Scientist: The target is the putative regulatory protein ATW55_06850 from Bacillota: MNDRLIDLGYGSYVASSRILAIVNPESAPIKRLIQDAREQMKLIDATFGKKTRAVIMADSGHVILAAIEPEAVTARATQDPDKDVHKAQEAGN

The starting antibody Fv, numbered sequentially along each chain, is: VH: QVQLQESGPGLVAPSQSLSITCTVSGFSLTKSLINWVRQPPGKGLEWLGMIEGDGDTEYNSALKSRLSISKDNSKSQVFLKMNSLHTDDTARYYCAREYDLAMDYWGQGTTLTVSS VL: DIVLTQSPASLSASVGETVTITCRASGNFGQSLAWYQQKQGKSPQLLVYYADYRADGVPSRFSGSGSGTQYSLKINSLQPEDFGSYYCQHDGEDPVTFGGGTKLEIK

The two are predicted to dock like this:
Amino acid sequence: MNDRLIDLGYGSYVASSRILAIVNPESAPIKRLIQDAREQMKLIDATFGKKTRAVIMADSGHVILAAIEPEAVTARATQDPDKDVHKAQEAGN
Amino acid sequence: QVQLQESGPGLVAPSQSLSITCTVSGFSLTKSLINWVRQPPGKGLEWLGMIEGDGDTEYNSALKSRLSISKDNSKSQVFLKMNSLHTDDTARYYCAREYDLAMDYWGQGTTLTVSS
Amino acid sequence: DIVLTQSPASLSASVGETVTITCRASGNFGQSLAWYQQKQGKSPQLLVYYADYRADGVPSRFSGSGSGTQYSLKINSLQPEDFGSYYCQHDGEDPVTFGGGTKLEIK
Repeated sequence: MNDRLIDLGYGSYVASSRILAIVNPESAPIKRLIQDAREQMKLIDATFGKKTRAVIMADSGHVILAAIEPEAVTARATQDPDKDVHKAQEAGN
Repeated sequence: QVQLQESGPGLVAPSQSLSITCTVSGFSLTKSLINWVRQPPGKGLEWLGMIEGDGDTEYNSALKSRLSISKDNSKSQVFLKMNSLHTDDTARYYCAREYDLAMDYWGQGTTLTVSS
Repeated sequence: DIVLTQSPASLSASVGETVTITCRASGNFGQSLAWYQQKQGKSPQLLVYYADYRADGVPSRFSGSGSGTQYSLKINSLQPEDFGSYYCQHDGEDPVTFGGGTKLEIK
């Protein structure tokens, strides 16, 4: 599979090809989306006890909470696939 | 059974230092955000600071120079230290777990009196 | 830092009445606002998060609302156990702050 794993920090990864959107958690519509996903058991909390910095919507309908900024997720999603997998294992962030 | 329990010295003289311990059970500190909040007698709630799962901290800017929050994950304990105590620091001190930007579980609190 | 201004500071009401407590914010934080109830001598208890979601076990007579800088907690048909103090709280990118509190007393 050529799909790139994007490092979300703290041992969590997401497949780049499965990301529909990366958004800031500081808006009312996004907070409703998070709560809807929780109620449907489609919420994945990858923050590991840190404040949520980014909300990732996957094409499966899952919503993933991450403790790295949306800009960091976006940068990792748009970089060279082979490089990102190697870097994610080294950086942890 | 998520539980938090604070313990502290009760009475301390002005200018001295405070250390309060929050002992938790039913969840892991390495995956949890813990807040410290105080309440002076007859007054409202004041946020003091927090410690995140990885040990990063944030403090109330008005008190930052006197506060230190740390933890021991293996003992399930969070520590609040405050230096240069003043009588205005007399309050009930709480630790609380934060989940989803709200404090869903609180300890019973421990009272600190700062008096000569 | 976000300043939360609650009103009224105190309120007297009878069992069976409906009351509304307001919380005004100095800035917009995307509805990351919580409401807490504190009965005399007890720890605060979470009532509402995300401005309008009730916490587990909270009776439906409690409802939160609001957006932007204006938020409210409404208590329909007050019960004897509802008397106490109520606090709003913001959380998010800015440090946590609490409103000044509203004391709800029996008339």

Colleague: All structures and effects here come from computation, not from experiment.

Scientist: What happens with light glycine 30 to leucine and light glutamine 31 to tyrosine?

Colleague: The predicted effect is negative, so the start remains the baseline. Light Tyr31 extends packing from target Ala28 to Glu26 and Ser27, but light Leu30 loses glycine's faint contacts there. Broader packing at one position doesn't guarantee a better interface.

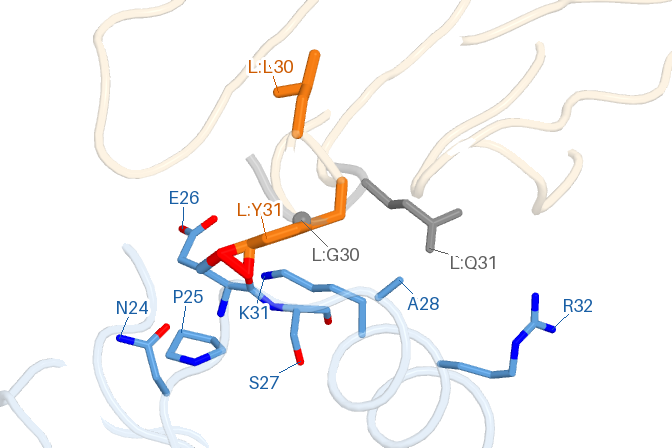
Light glycine 30 to leucine and glutamine 31 to tyrosine (old gray, new orange), near target Glu26, Ser27 and Ala28 (blue). Dashes in these pictures mark polar contacts in a single prediction; the text goes by what most predictions agree on, which may be fewer bonds.

Scientist: And heavy glutamate 52 to arginine with light aspartate 91 to serine?

Colleague: Strongly negative, with no reliable predicted pose. The original acids form salt bridges with target Lys50 and Lys51, respectively. Removing both and adding a positive charge probably turns attraction into repulsion.

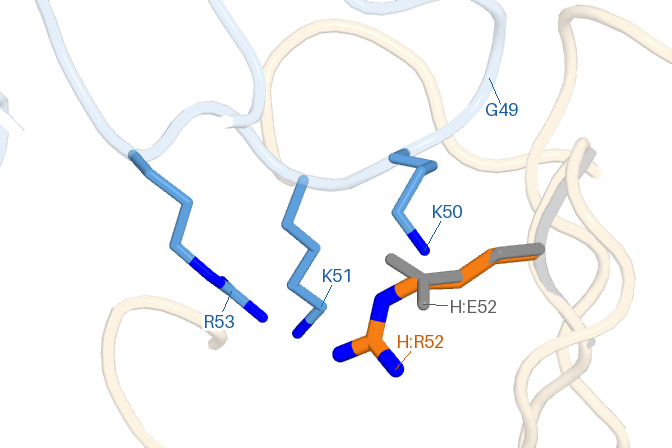
Heavy glutamate 52 to arginine, overlaid on the baseline pose near target Lys50 and Lys51.

Scientist: What about heavy aspartate 54 to asparagine and heavy aspartate 56 to valine?

Colleague: The predicted effect is again strongly negative, and the mutant's placement is uncertain. Both aspartates pair with target Lys50, and heavy Asp54 also hydrogen-bonds to target Tyr10. Neutral replacements cannot keep those salt bridges, which likely matters.

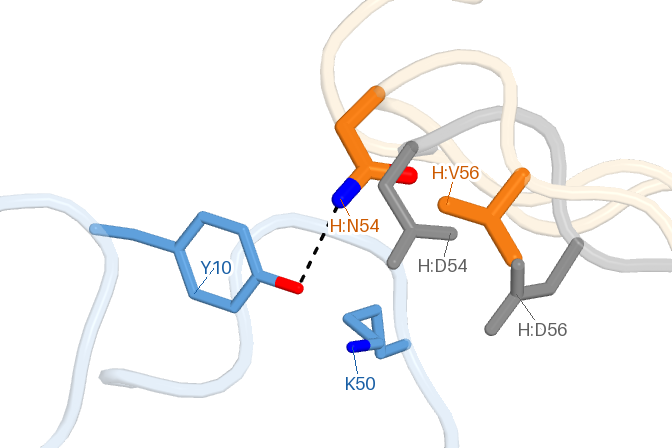
Heavy aspartate 54 to asparagine and aspartate 56 to valine, near target Tyr10 and Lys50.

Scientist: Take light phenylalanine 29 to isoleucine, glycine 30 to leucine and serine 32 to phenylalanine.

Colleague: Together they give a strongly negative prediction, without a dependable pose. The originals only graze the target around Glu26, so added bulk at light 30 and 32 may crowd it.

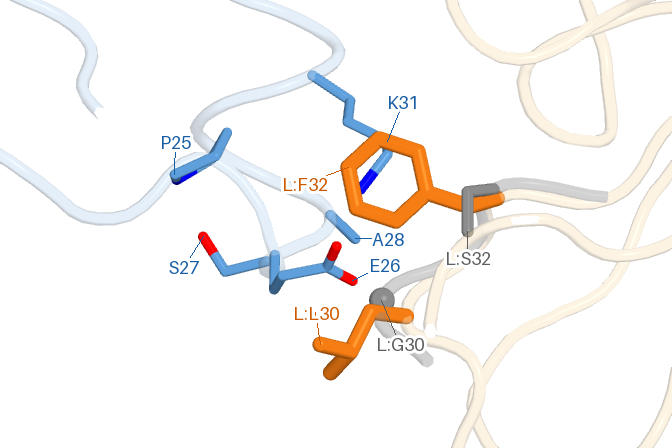
Light glycine 30 to leucine and serine 32 to phenylalanine, overlaid on the baseline pose near target Glu26 and Lys31.

Scientist: And light serine 32 to alanine alone?

Colleague: Its predicted effect is negative, and the pose is unresolved. Alanine removes a hydroxyl, but serine only brushes target Glu26 and Lys31, so the contacts explain little.

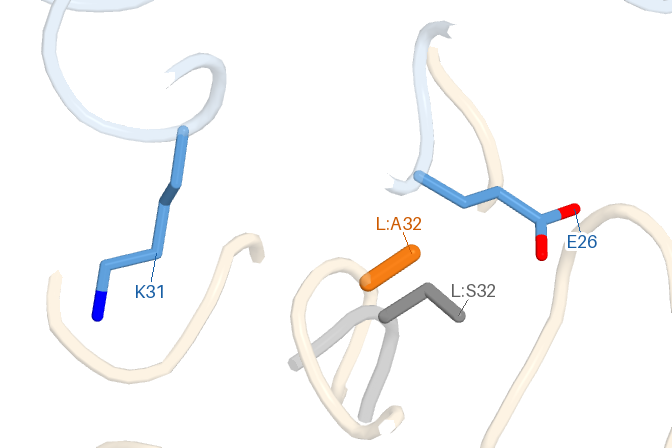
Light serine 32 to alanine, near target Glu26 and Lys31.

Scientist: How about light glutamine 31 to tryptophan, serine 32 to glutamate and aspartate 91 to glutamine?

Colleague: Strongly negative, with no trustworthy pose predicted. Bulk beside target Ala28, an acid near target Glu26 and losing the salt bridge to target Lys51 could each contribute.

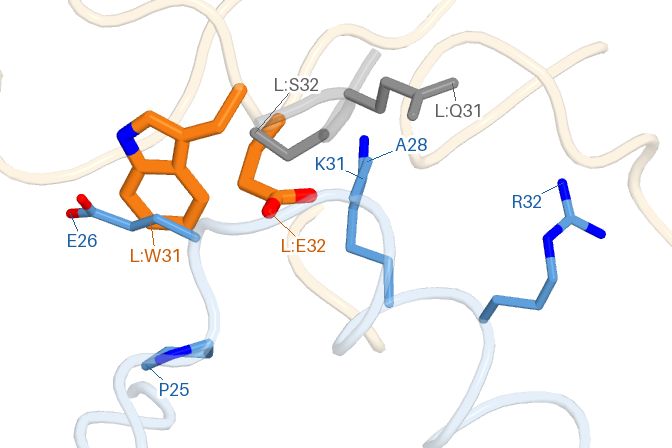
Light glutamine 31 to tryptophan and serine 32 to glutamate, near target Glu26, Ala28 and Lys31.

Scientist: What do heavy threonine 30 to serine and light glutamate 93 to arginine do?

Colleague: The predicted effect is positive, and this mutant becomes the baseline. Light Arg93 keeps its backbone hydrogen bond to target Glu26 and gains a salt bridge with target Glu69, perhaps outweighing repulsion from nearby target Arg53. Heavy 30 only skims target Phe48 either way, though neither mutation is isolated.

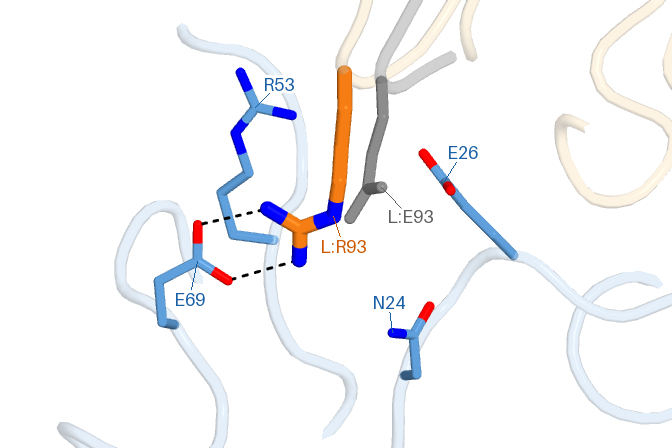
Light glutamate 93 to arginine, near target Glu26, Arg53 and Glu69.

Scientist: And light tyrosine 50 to valine?

Colleague: That prediction is negative. Valine still lies against target Lys31 and Gln35, and heavy Asp100 gains a hydrogen bond to the latter. The contacts give no clear cause; perhaps the ring covers this helix better.

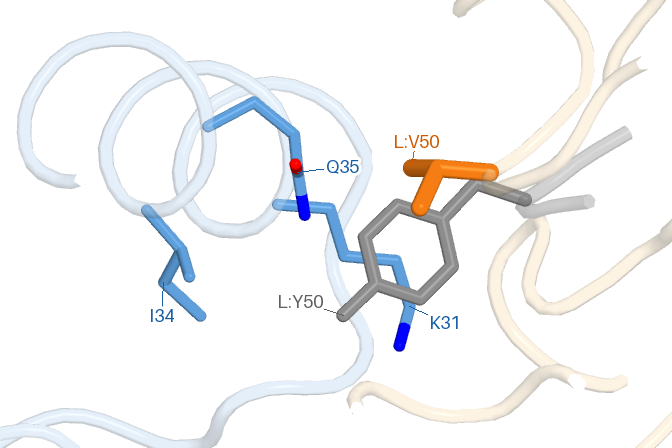
Light tyrosine 50 to valine, near target Lys31, Ile34 and Gln35.

Scientist: What about heavy leucine 101 to proline with light glycine 92 to serine?

Colleague: Both join the baseline, because the predicted effect is positive. The contacts don't say why: neither residue at heavy 101 steadily touches the target, and light 92 trades a backbone hydrogen bond to target Lys51 for a glancing contact with target Glu26.

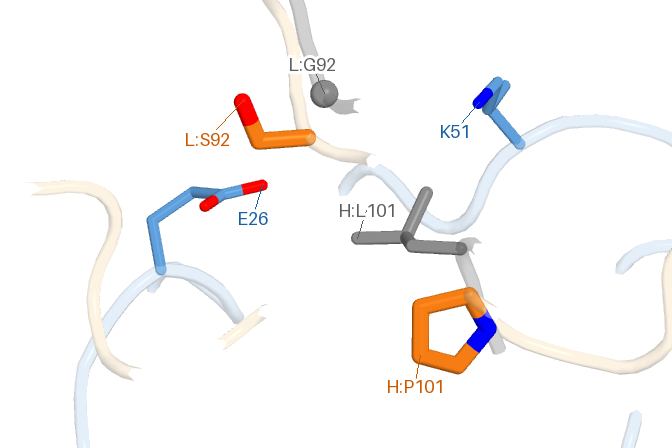
Heavy leucine 101 to proline and light glycine 92 to serine, with target Glu26 and Lys51.

Scientist: Then heavy proline 101 to phenylalanine, heavy alanine 102 to glycine and light glutamine 31 to glycine?

Colleague: The prediction is positive, and all three carry forward. Heavy Phe101 reaches target Arg38, while heavy 102 stays out of steady contact. Light 31 gives up target Ala28, but light Gly30 gains a backbone-to-backbone hydrogen bond with target Ser27, and light Tyr50 engages target Gln35 and Arg38. The new ring and a trimmed loop may together improve the fit.

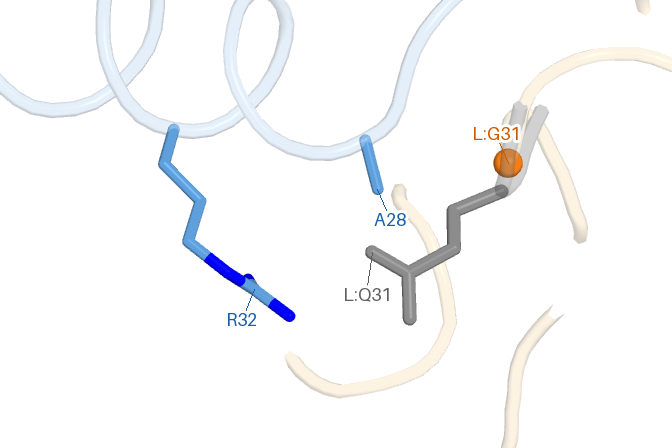
Light glutamine 31 to glycine, near target Ala28 and Arg32.

Scientist: How does heavy aspartate 100 to serine fare with light tyrosine 49 to leucine?

Colleague: The predicted effect is strongly negative. Heavy Ser100 hydrogen-bonds to target Gln35 and Arg38 but cannot keep the salt bridge to that arginine. Light 49, a framework position, loses its hydrogen bond and packing with target Gln35. Heavy Phe101 also shifts off target Arg38, suggesting a wider disturbance.

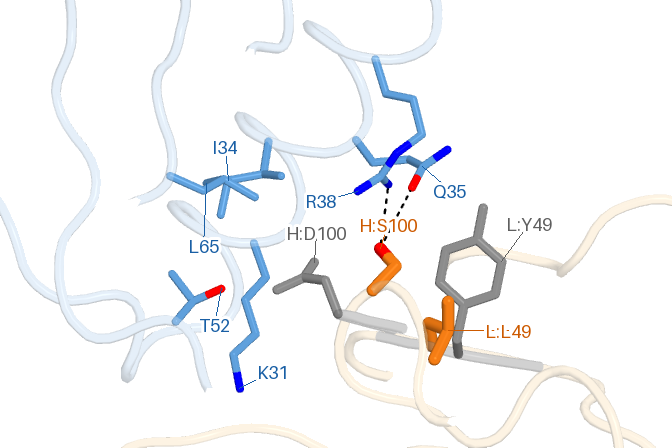
Heavy aspartate 100 to serine and light tyrosine 49 to leucine, near target Gln35 and Arg38.

Scientist: And light glycine 30 to lysine?

Colleague: This mutation has a negative predicted effect. The backbone hydrogen bond with target Ser27 disappears, as does light Arg93's packing against target Glu26. Glycine may allow a close approach that larger residues hinder.

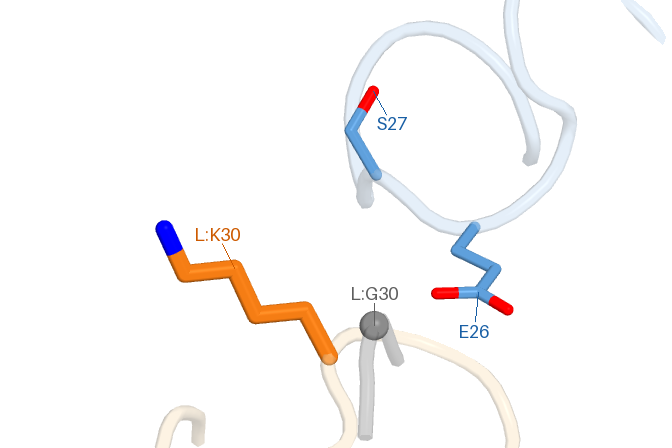
Light glycine 30 to lysine, near target Glu26 and Ser27.

Scientist: Consider heavy leucine 33 to valine with light serine 32 to tyrosine.

Colleague: The prediction comes out strongly negative. Heavy 33 moves from target Lys51 to Lys50. Light Tyr32 gains packing on target Pro25, Glu26 and Lys31, but backbone hydrogen bonds to target Ser27 and Gly49 vanish. The new contacts may come at the cost of the overall fit.

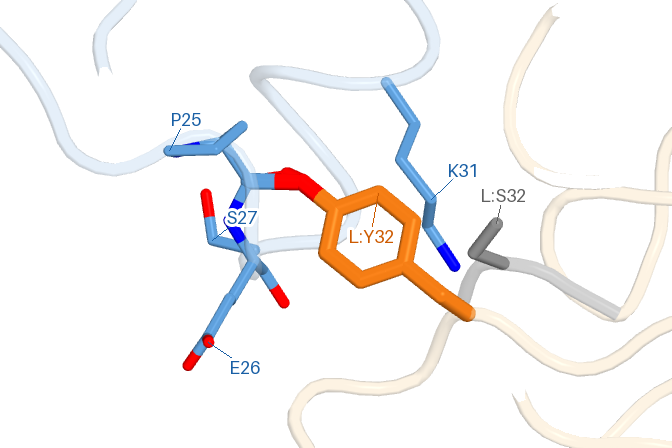
Light serine 32 to tyrosine, near target Pro25, Glu26 and Lys31.

Scientist: What about heavy tyrosine 99 to threonine?

Colleague: Its predicted effect is positive, making it the baseline. Neither residue steadily contacts the target, so the benefit looks indirect. Heavy Phe101 adds hydrophobic packing on target Ile34 and Leu43, and heavy Asp100 switches its salt bridge from target Arg38 to Lys31. That apparently outweighs losing light Tyr50's hydrogen bond to target Arg38 and light Asp52's salt bridge with target Arg32.

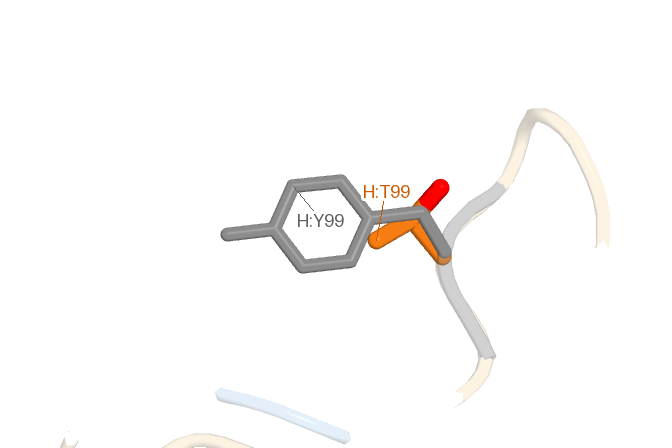
Heavy tyrosine 99 to threonine, with no target residue close enough to draw.

Scientist: And light tyrosine 49 to glutamate with light arginine 93 to threonine?

Colleague: Strongly negative in the prediction. Light 49 loses its hydrogen bonds to target Gln35 and Arg38. Light Thr93 rests against target Arg53 but forfeits the salt bridge with target Glu69. Either loss could matter.

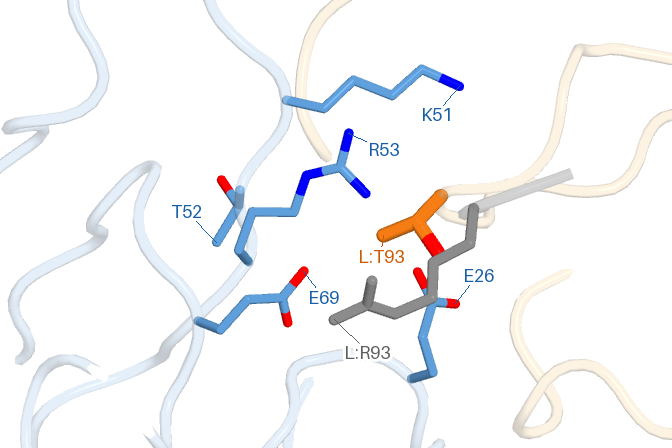
Light arginine 93 to threonine, near target Glu26, Arg53 and Glu69.

Scientist: What follows from heavy phenylalanine 101 to leucine and light tyrosine 50 to phenylalanine?

Colleague: A negative predicted effect. Heavy Leu101 keeps target Arg38 but no longer reaches Ile34 or Leu43, while light Phe50 retains tyrosine's packing. Shorter reach is a plausible cause, although the missing hydroxyl may contribute.

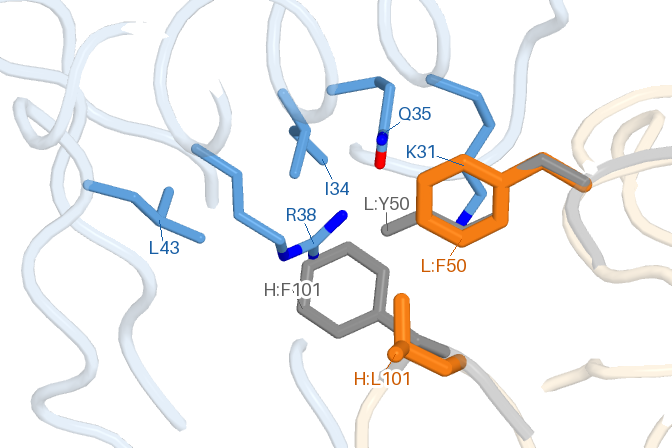
Heavy phenylalanine 101 to leucine and light tyrosine 50 to phenylalanine, near target Ile34, Arg38 and Leu43.

Scientist: How about light serine 32 to glycine and light aspartate 91 to glycine?

Colleague: The predicted effect is roughly neutral, so the baseline stays. Serine's hydrogen bond to target Lys31 and aspartate's salt bridge with target Lys51 go. New backbone hydrogen bonds may compensate, from light Gly91 to target Lys51 and from light Gly30 to target Ala28.

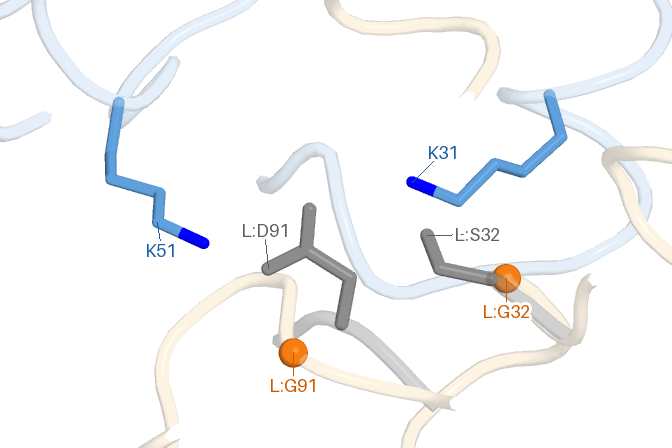
Light serine 32 to glycine and aspartate 91 to glycine, near target Lys31 and Lys51.

Scientist: And light glycine 30 to arginine with light tyrosine 49 to arginine?

Colleague: For this mutant the predicted effect is strongly negative. Light Arg30 lies against target Glu26 but loses the backbone bond with target Ser27. Light Arg49 lets go of target Gln35 and Arg38, echoing the contacts lost with other replacements of that tyrosine.

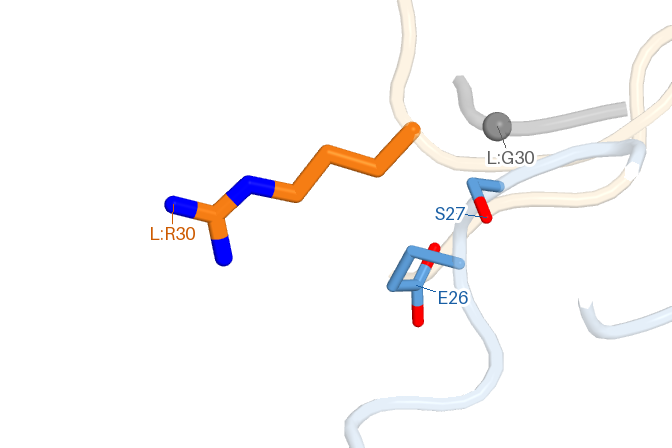
Light glycine 30 to arginine, near target Glu26 and Ser27.

Scientist: Which design is best overall?

Colleague: The one carrying heavy Ser30, Thr99, Phe101 and Gly102 with light Gly31, Ser92 and Arg93. Their combined predicted effect is strongly positive against the start, and the interface is confidently modelled. Its sequence is: VH: QVQLQESGPGLVAPSQSLSITCTVSGFSLSKSLINWVRQPPGKGLEWLGMIEGDGDTEYNSALKSRLSISKDNSKSQVFLKMNSLHTDDTARYYCARETDFGMDYWGQGTTLTVSS VL: DIVLTQSPASLSASVGETVTITCRASGNFGGSLAWYQQKQGKSPQLLVYYADYRADGVPSRFSGSGSGTQYSLKINSLQPEDFGSYYCQHDSRDPVTFGGGTKLEIK

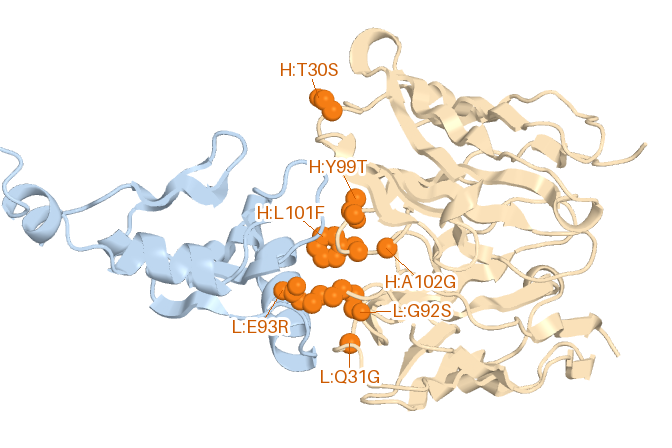
The final complex, with the target pale blue, the binder pale orange and the changed side chains as orange spheres.

Scientist: So what does this target want from a binder?

Colleague: The predictions favor acids facing its lysines: heavy Glu52, Asp54 and Asp56 around target Lys50, heavy Glu98 at target Lys51, and heavy Asp100 at target Lys31. Light Asp91 seems more negotiable, while light Arg93 supplies a positive partner for target Glu69.

Along the target helix from Lys31 to Arg38 they favor aromatic rings, namely heavy Phe101 and light Tyr49 and Tyr50, helped indirectly by threonine at heavy 99. Beside the target's Glu26 and Ser27 loop they favor small residues at light 30 to 32, especially glycine at 30.

They argue against removing the acids around target Lys50, replacing light Tyr49, or adding bulk at light 30 and 32. Many of these preferences rest on combined mutations, so individual contributions remain uncertain.